The target is phosphoribosyl-ATP pyrophosphatase from Alphaproteobacteria.

Target sequence: MDTLARLEQVIAERRSASPDSSYVAKLNAKGIEAVAQKVGEEAVETIIAALSESREEVIGESADLIFHLLVLLQSRRIKLSEVMEELDRREGTSGLEEKASRKDN

Starting nanobody binder, numbered sequentially along the chain: QVQLQESGGGLVQPGGSLRLSCAASGLDLDDYVSSWYRQAPGKERELVATTQLGDVFTQYADSVKGRFTISRDNAKNTVSLQMNSLKPEDTAVYYCNLELRKRRRRENYWGQGTQVTVSS

Predicted structure:
């Protein structure tokens, strides 16, 4: 099981945990607005790191951003595989097929 | 003002259990990597357990895997180490450590240490 799939599973399991014992449960208890705010904050931190910080800082902020995006997806009941399927669609033959269907209009 | 207060050490027989606690004030544990270190007489201080983002990213020294559990209580702003199946080799001074997750600033806090002695 790859890292993102394992983290997605942990995040899902921790959704029902006590906010007193789980960061994920604590964030979810605050609501989708708090989760969304964390995603925005980590995105800004990643930008700052990319412009003025070390390689290690960029990696660290990117990891925080990805983690909180997974929490956001889970709060909206979206699986990571659905996002990956969309990217695959844009990259492969599905992207050509979609474009062909738009021309029918 | 940041303060760490450790508790829960003591004398215990082999096979016994202890629970160490590290109560933090003046900071939010979510911002820190929480760790327990130990130092036995005549040895270097060694990392025992570490966790961040609650229980999501947790790692243990090989010598304690399956016996020790690091955990967090957000309501009490407390990091704990549950130590089961204790061995004489676990005898050491145990230290709580909080290191800022964001490396942009270097913040690192240590507790005073609490003695754990495992002997019959």
């Amino acid at each position: 099981m790859d890292t993102l799939a394992r983290l997605e599973q942990v995040i899902a399991e921790r959704r029902s945990a006590s906010p007193d014992s789980s960061y994920v449960a604590k964030l979810n208890a605050k609501g989708i607005e708090a989760v969304a705010q964390k995603v925005g904050e980590e995105a800004v931190e990643t930008i700052i790191a990319a412009l003025s910080e070390s390689r290690e800082e960029v990696i660290g902020e990117s990891a925080d951003l990805i983690f909180h995006l997974l929490v956001l997806l889970q709060s909206r009941r979206i699986k990571l595989s659905e996002v990956m399927e969309e990217l695959d669609r844009r990259e492969g033959t599905s992207g050509l097929e979609e474009k062909a269907s738009r021309k029918d209009n | 003002q940041v303060q760490l207060q450790e508790s829960g050490g003591g004398l215990v027989q082999p096979g016994g259990s202890l629970r160490l606690s590290c109560a933090a004030s003046g900071l939010d544990l979510d911002d820190y990597v929480s760790s327990w270190y130990r130092q036995a007489p005549g040895k270097e201080r060694e990392l025992v357990a570490t966790t961040q983002l609650g229980d999501v990213f947790t790692q243990y020294a090989d010598s304690v895997k399956g016996r020790f559990t690091i955990s967090r209580d957000n309501a009490k702003n407390t990091v704990s180490l549950q130590m089961n199946s204790l061995k004489p080799e676990d005898t050491a001074v145990y230290y709580c450590n909080l290191e800022l997750r964001k490396r942009r600033r270097r913040e690192n806090y240590w507790g005073q240490g609490t003695q754990v002695t495992v002997s019959s």

All structures and binding outcomes here are computed predictions, and experiments might show something different.

## Design 1: positions 28 and 101

Mutating binder aspartate 28 to histidine and arginine 101 to tyrosine gives a large predicted loss against the starting design. Originally, Asp28 in CDR1 only grazes target Lys26, while Arg101 in CDR3 forms a salt bridge with target Asp64. The variant cannot be placed reliably. Removing that charge pair is a plausible cause, but the mutations are not separated.

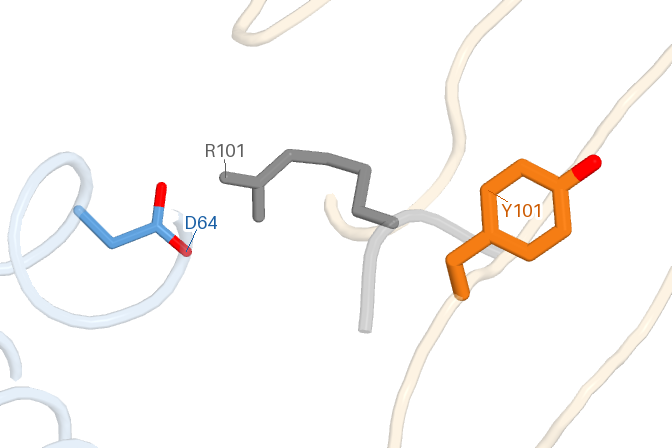
Arginine 101 to tyrosine near target Asp64, overlaid on the earlier design's pose, with the old side chain gray, the new one orange and target residues blue. Dashes in these pictures mark polar contacts in a single prediction; the description keeps to bonds found in a majority of the models.

## Design 2: position 31

Changing aspartate 31 to histidine leaves predicted binding essentially unchanged. Neither side chain makes a lasting target contact from this CDR1 position, and the starting design remains the running best.

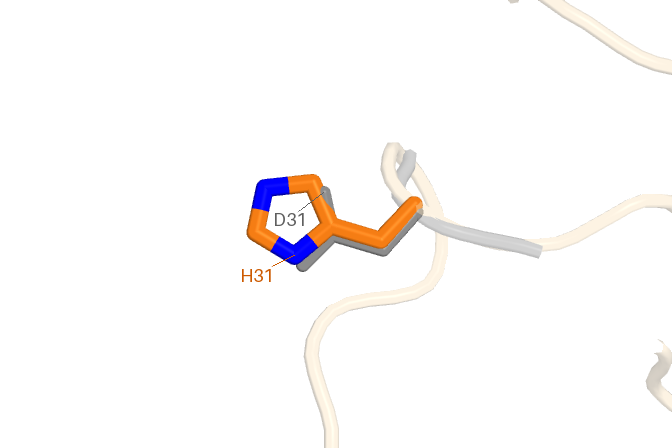
Aspartate 31 to histidine, with no target residue near enough to draw.

## Design 3: positions 53 and 101

Leucine 53 to methionine with arginine 101 to methionine produces a predicted loss. Binder Leu53, in CDR2, rests against target Tyr23 and Phe67. Methionine is similarly hydrophobic but more flexible, and at 101 it cannot form the salt bridge to target Asp64. The variant's placement is uncertain, and either mutation could be responsible.

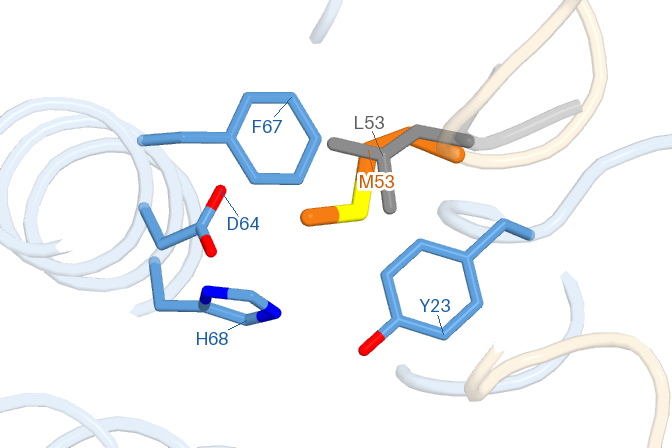
Leucine 53 to methionine among target Tyr23, Asp64, Phe67 and His68.

## Design 4: position 30

A predicted loss follows the mutation of aspartate 30 to glycine. Binder Asp30, in CDR1, lies against target Tyr23 and pairs with target Lys26. Glycine has no side chain for either role and loosens the backbone, which may explain why no dependable pose emerges.

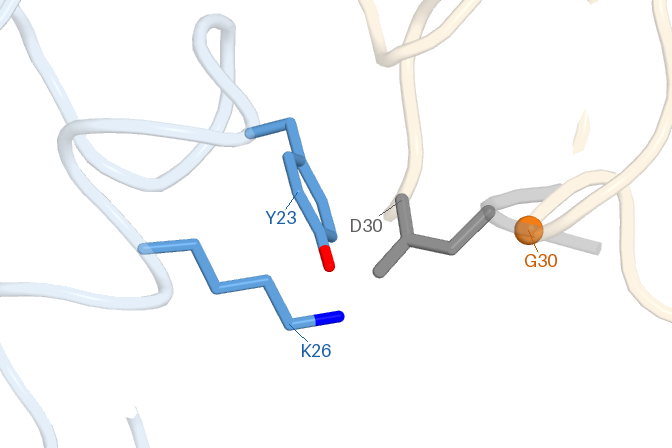
Aspartate 30 to glycine beside target Tyr23 and Lys26.

## Design 5: position 55

Aspartate 55 to methionine results in a predicted loss. The binder's CDR2 aspartate sits against target Arg14 and forms a salt bridge with it. The variant has no reliable pose, suggesting that a neutral, hydrophobic chain is a poor substitute for the carboxylate.

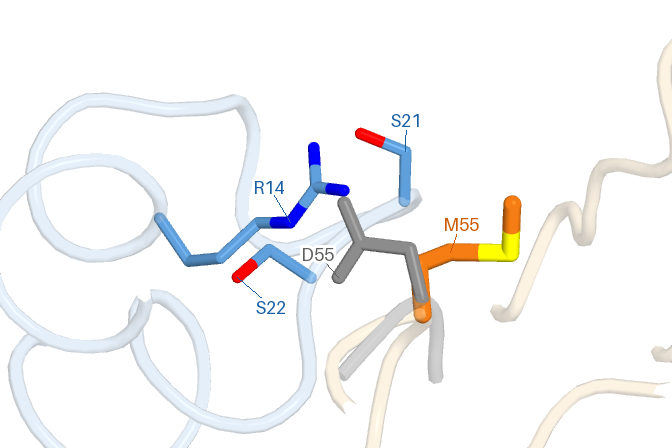
Aspartate 55 to methionine near target Arg14, Ser21 and Ser22.

## Design 6: positions 52 and 53

Glutamine 52 to arginine with leucine 53 to tyrosine brings a predicted gain, and this design becomes the running best. Binder Gln52 has no persistent contact, whereas Arg52 forms a salt bridge with target Asp64. Tyr53 keeps leucine's contacts with target Tyr23 and Phe67, reaches His68 and hydrogen-bonds to Asp64.

Nearby, binder Asp55 adds hydrogen bonds with target Arg14 and Ser22, while binder Lys102 loses its bridge to Asp64 and its packing against target Glu61. Both mutations look chemically suited to this aromatic patch with an acidic edge, but their shares of the gain are unknown.

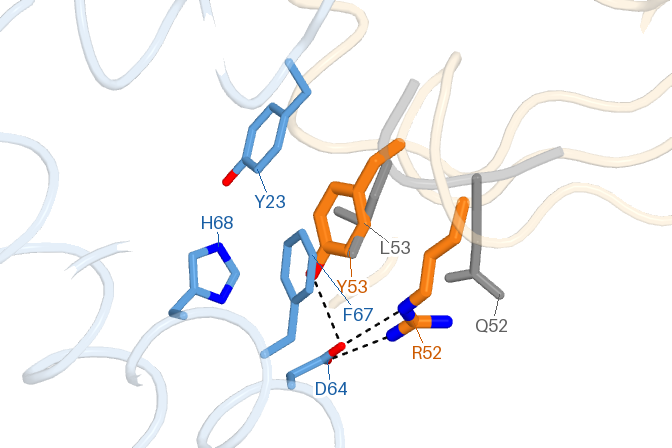
Glutamine 52 to arginine and leucine 53 to tyrosine, with target Tyr23, Asp64, Phe67 and His68.

## Design 7: position 30

For aspartate 30 to valine, the predicted loss against the running best is large. Valine still touches target Tyr23 and Lys26, but the salt bridge is gone, and binder Arg104 loses contact with target Glu53. Together with the glycine result, this suggests that position 30 needs its negative charge as well as bulk.

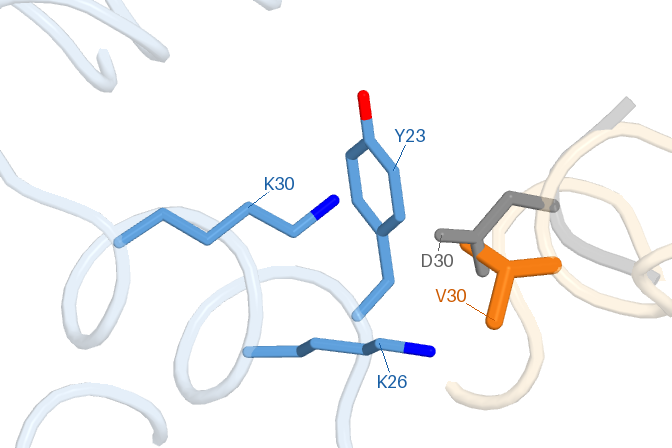
Aspartate 30 to valine near target Tyr23, Lys26 and Lys30.

## Design 8: position 53

Replacing tyrosine 53 with methionine causes a predicted loss. Methionine retains the contacts with target Tyr23, Phe67 and His68 but gives up the ring and the hydrogen bond to Asp64. Binder Asp55 loses hydrogen bonds to target Ser22 and Tyr23, and binder Arg104 parts from target Glu53. A new bridge between binder Arg106 and target Glu57 apparently does not compensate. A flexible chain may seat CDR2 less firmly than a ring.

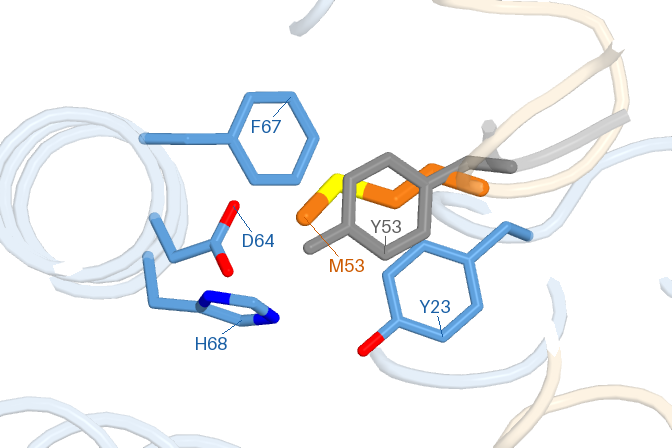
Tyrosine 53 to methionine with target Tyr23, Asp64, Phe67 and His68.

## Design 9: positions 57 and 103

Phenylalanine 57 to asparagine with arginine 103 to asparagine leads to a large predicted loss. Binder Phe57, in CDR2, nestles against target Leu7 and Phe67, while Arg103 in CDR3 only brushes target Glu57, Gly60 and Glu61. The variant has no trustworthy pose. Putting a small polar residue on that hydrophobic surface seems the likelier cause, though neither mutation is tested alone.

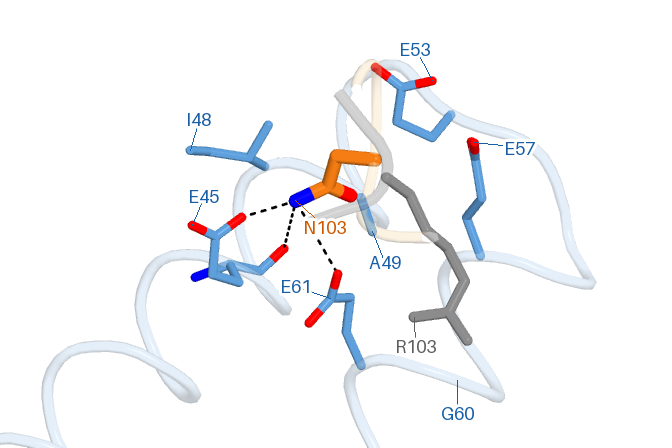
Arginine 103 to asparagine near target residues including Glu57, Gly60 and Glu61.

## Design 10: positions 56 and 104

The combination of valine 56 to threonine and arginine 104 to histidine shows a predicted loss. In CDR2, threonine keeps valine's contact with target Phe67 but brings a hydroxyl to a nonpolar spot. In CDR3, histidine still lies against target Ile48 and Glu53, but a hydrogen bond replaces arginine's salt bridge to Glu45. Either change could weaken the modelled interface.

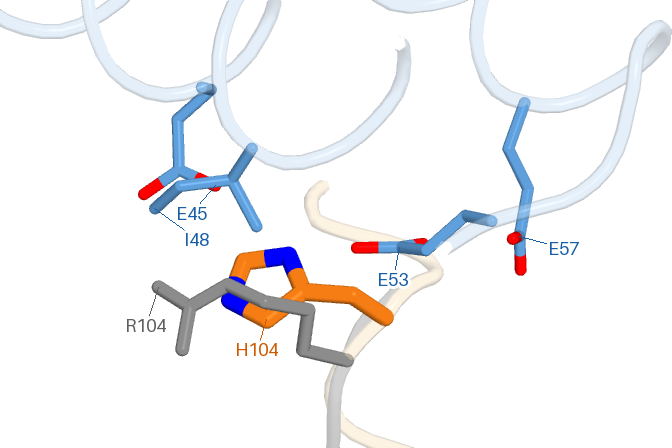
Arginine 104 to histidine with target Glu45, Ile48, Glu53 and Glu57.

## Design 11: position 104

Arginine 104 to tyrosine yields a large predicted loss. Tyrosine gives up the bridge to target Glu45 and the packing against Ile48, and only skims Ser52 and Glu53. Binder Asp55 also loses hydrogen bonds with target Arg14 and Tyr23. New bridges from binder Asp30 and Asp31 to target Lys30 and Lys38, respectively, do not make up the difference. This acidic site appears to prefer a long, positive side chain.

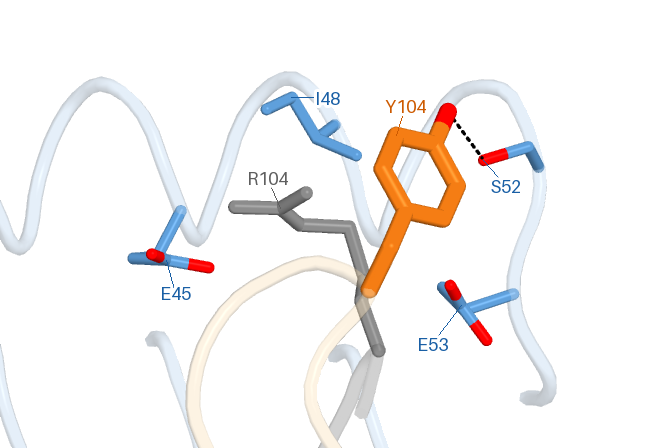
Arginine 104 to tyrosine with target Glu45, Ile48, Ser52 and Glu53.

## Design 12: position 53

With tyrosine 53 to phenylalanine comes a predicted gain, and the mutation joins the running best. The ring still meets target Tyr23, Phe67 and His68, and binder Asp31 gains a salt bridge with target Lys38. The hydrogen bond to target Asp64 disappears, so its absence is unlikely to explain the methionine result. The ring seems to be what matters, while the hydroxyl may not repay the cost of shedding its water.

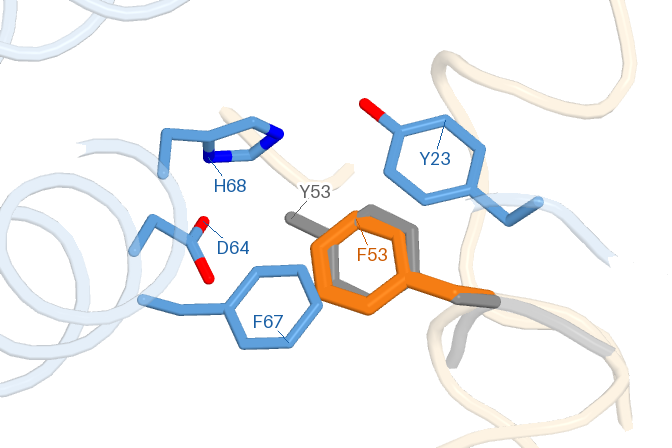
Tyrosine 53 to phenylalanine with target Tyr23, Asp64, Phe67 and His68.

## Design 13: positions 56 and 104

Valine 56 to tyrosine with arginine 104 to histidine gives a large predicted loss. Binder Tyr56 extends beyond target Phe67 to Val10, Ile11, Arg14 and Val24, and hydrogen-bonds to the Val10 backbone. His104 again trades the bridge to target Glu45 for a hydrogen bond. The wider contact does not rescue the design. Crowding at 56, the lost charge at 104, or both may be responsible.

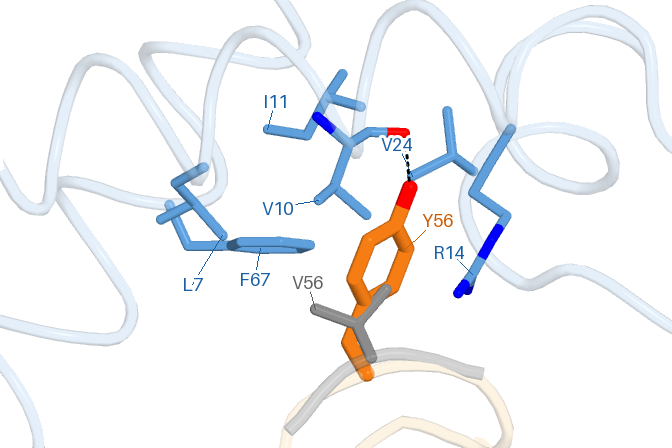
Valine 56 to tyrosine among target Leu7, Val10, Ile11, Arg14, Val24 and Phe67.

## Design 14: positions 53 and 55

A large predicted loss accompanies phenylalanine 53 to isoleucine with aspartate 55 to threonine. The binder gives up its ring against target Tyr23, Phe67 and His68. It also loses Asp55, which bridges to target Arg14 and hydrogen-bonds with Ser22 and the Tyr23 backbone. The variant's position on the target is unresolved, and earlier designs make both mutations plausible causes.

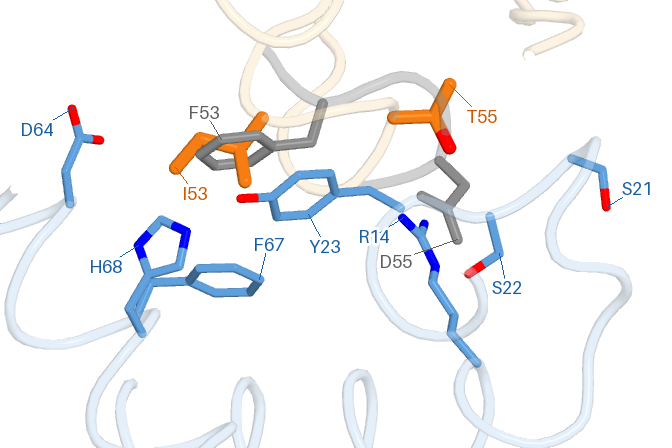
Phenylalanine 53 to isoleucine and aspartate 55 to threonine, with target residues including Arg14, Ser22, Tyr23, Phe67 and His68.

## Design 15: position 100

Leucine 100 to serine delivers a predicted gain and is carried into the running best. Neither residue at this CDR3 position touches the target consistently, so the contacts do not explain the result. An indirect effect on loop shape is possible.

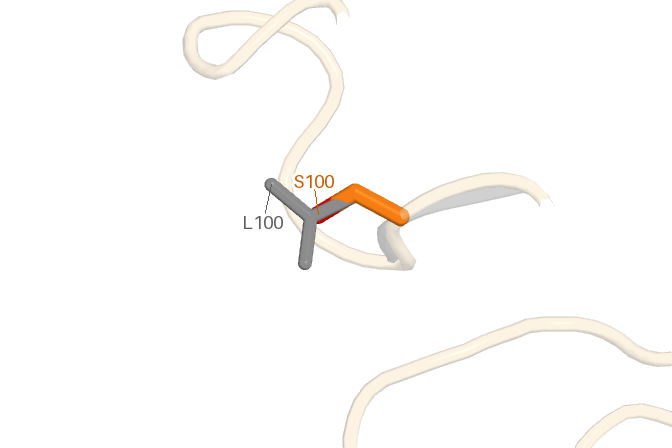
Leucine 100 to serine, with no target residue close enough to show.

## Design 16: position 101

Mutating arginine 101 to phenylalanine incurs a large predicted loss. Binder Arg101 bridges to target Glu42 and Asp64, despite the like charge of nearby target Lys38. Phenylalanine makes only glancing contact with target Glu61 and Asp64. Binder Phe53 also loses target His68, and binder Lys102 loses target Glu45. This single mutation supports a need for positive charge at 101, consistent with the earlier tyrosine and methionine designs.

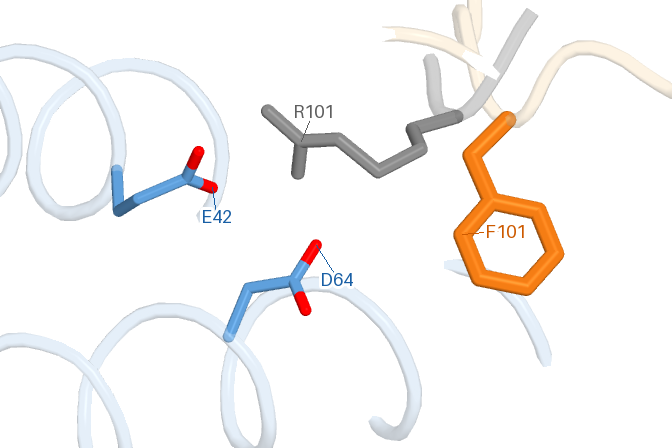
Arginine 101 to phenylalanine beside target Glu42 and Asp64.

## The final design

Design 15 is the overall best, with a large predicted gain over the start and a confidently modelled interface. It carries glutamine 52 to arginine, leucine 53 to phenylalanine and leucine 100 to serine.

Final sequence: QVQLQESGGGLVQPGGSLRLSCAASGLDLDDYVSSWYRQAPGKERELVATTRFGDVFTQYADSVKGRFTISRDNAKNTVSLQMNSLKPEDTAVYYCNLESRKRRRRENYWGQGTQVTVSS

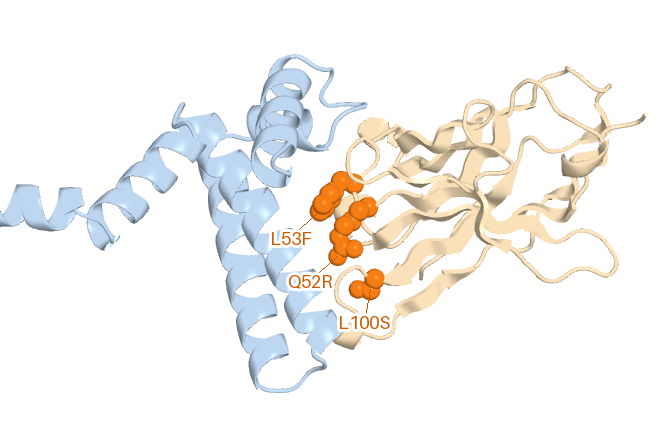
The final complex, with the target pale blue, the binder pale orange and side chains that differ from the start as orange spheres.

## What the predictions favor

The predictions favor a hydrophobic CDR2 core flanked by complementary charges. Binder position 53 does best with a plain aromatic ring against target Tyr23, Phe67 and His68. Binder Val56 and Phe57 extend this core over target Phe67 and Leu7, though their replacements are tested only alongside other mutations.

On one flank, aspartates are favored at binder positions 30 and 55, facing target Lys26 and Arg14. On the other, arginines are favored at 101, facing target Glu42 and Asp64, and at 104, facing Glu45. Binder Arg52 and Lys102 add salt bridges to this acidic surface, though their individual contributions are untested. Serine is preferred to leucine at binder position 100 for reasons that remain unclear.

The changes to avoid are neutral replacements at binder positions 30, 55, 101 and 104, and loss of the ring at 53. Extra contacts elsewhere do not make up for a lost charge pair at 104 in these predictions.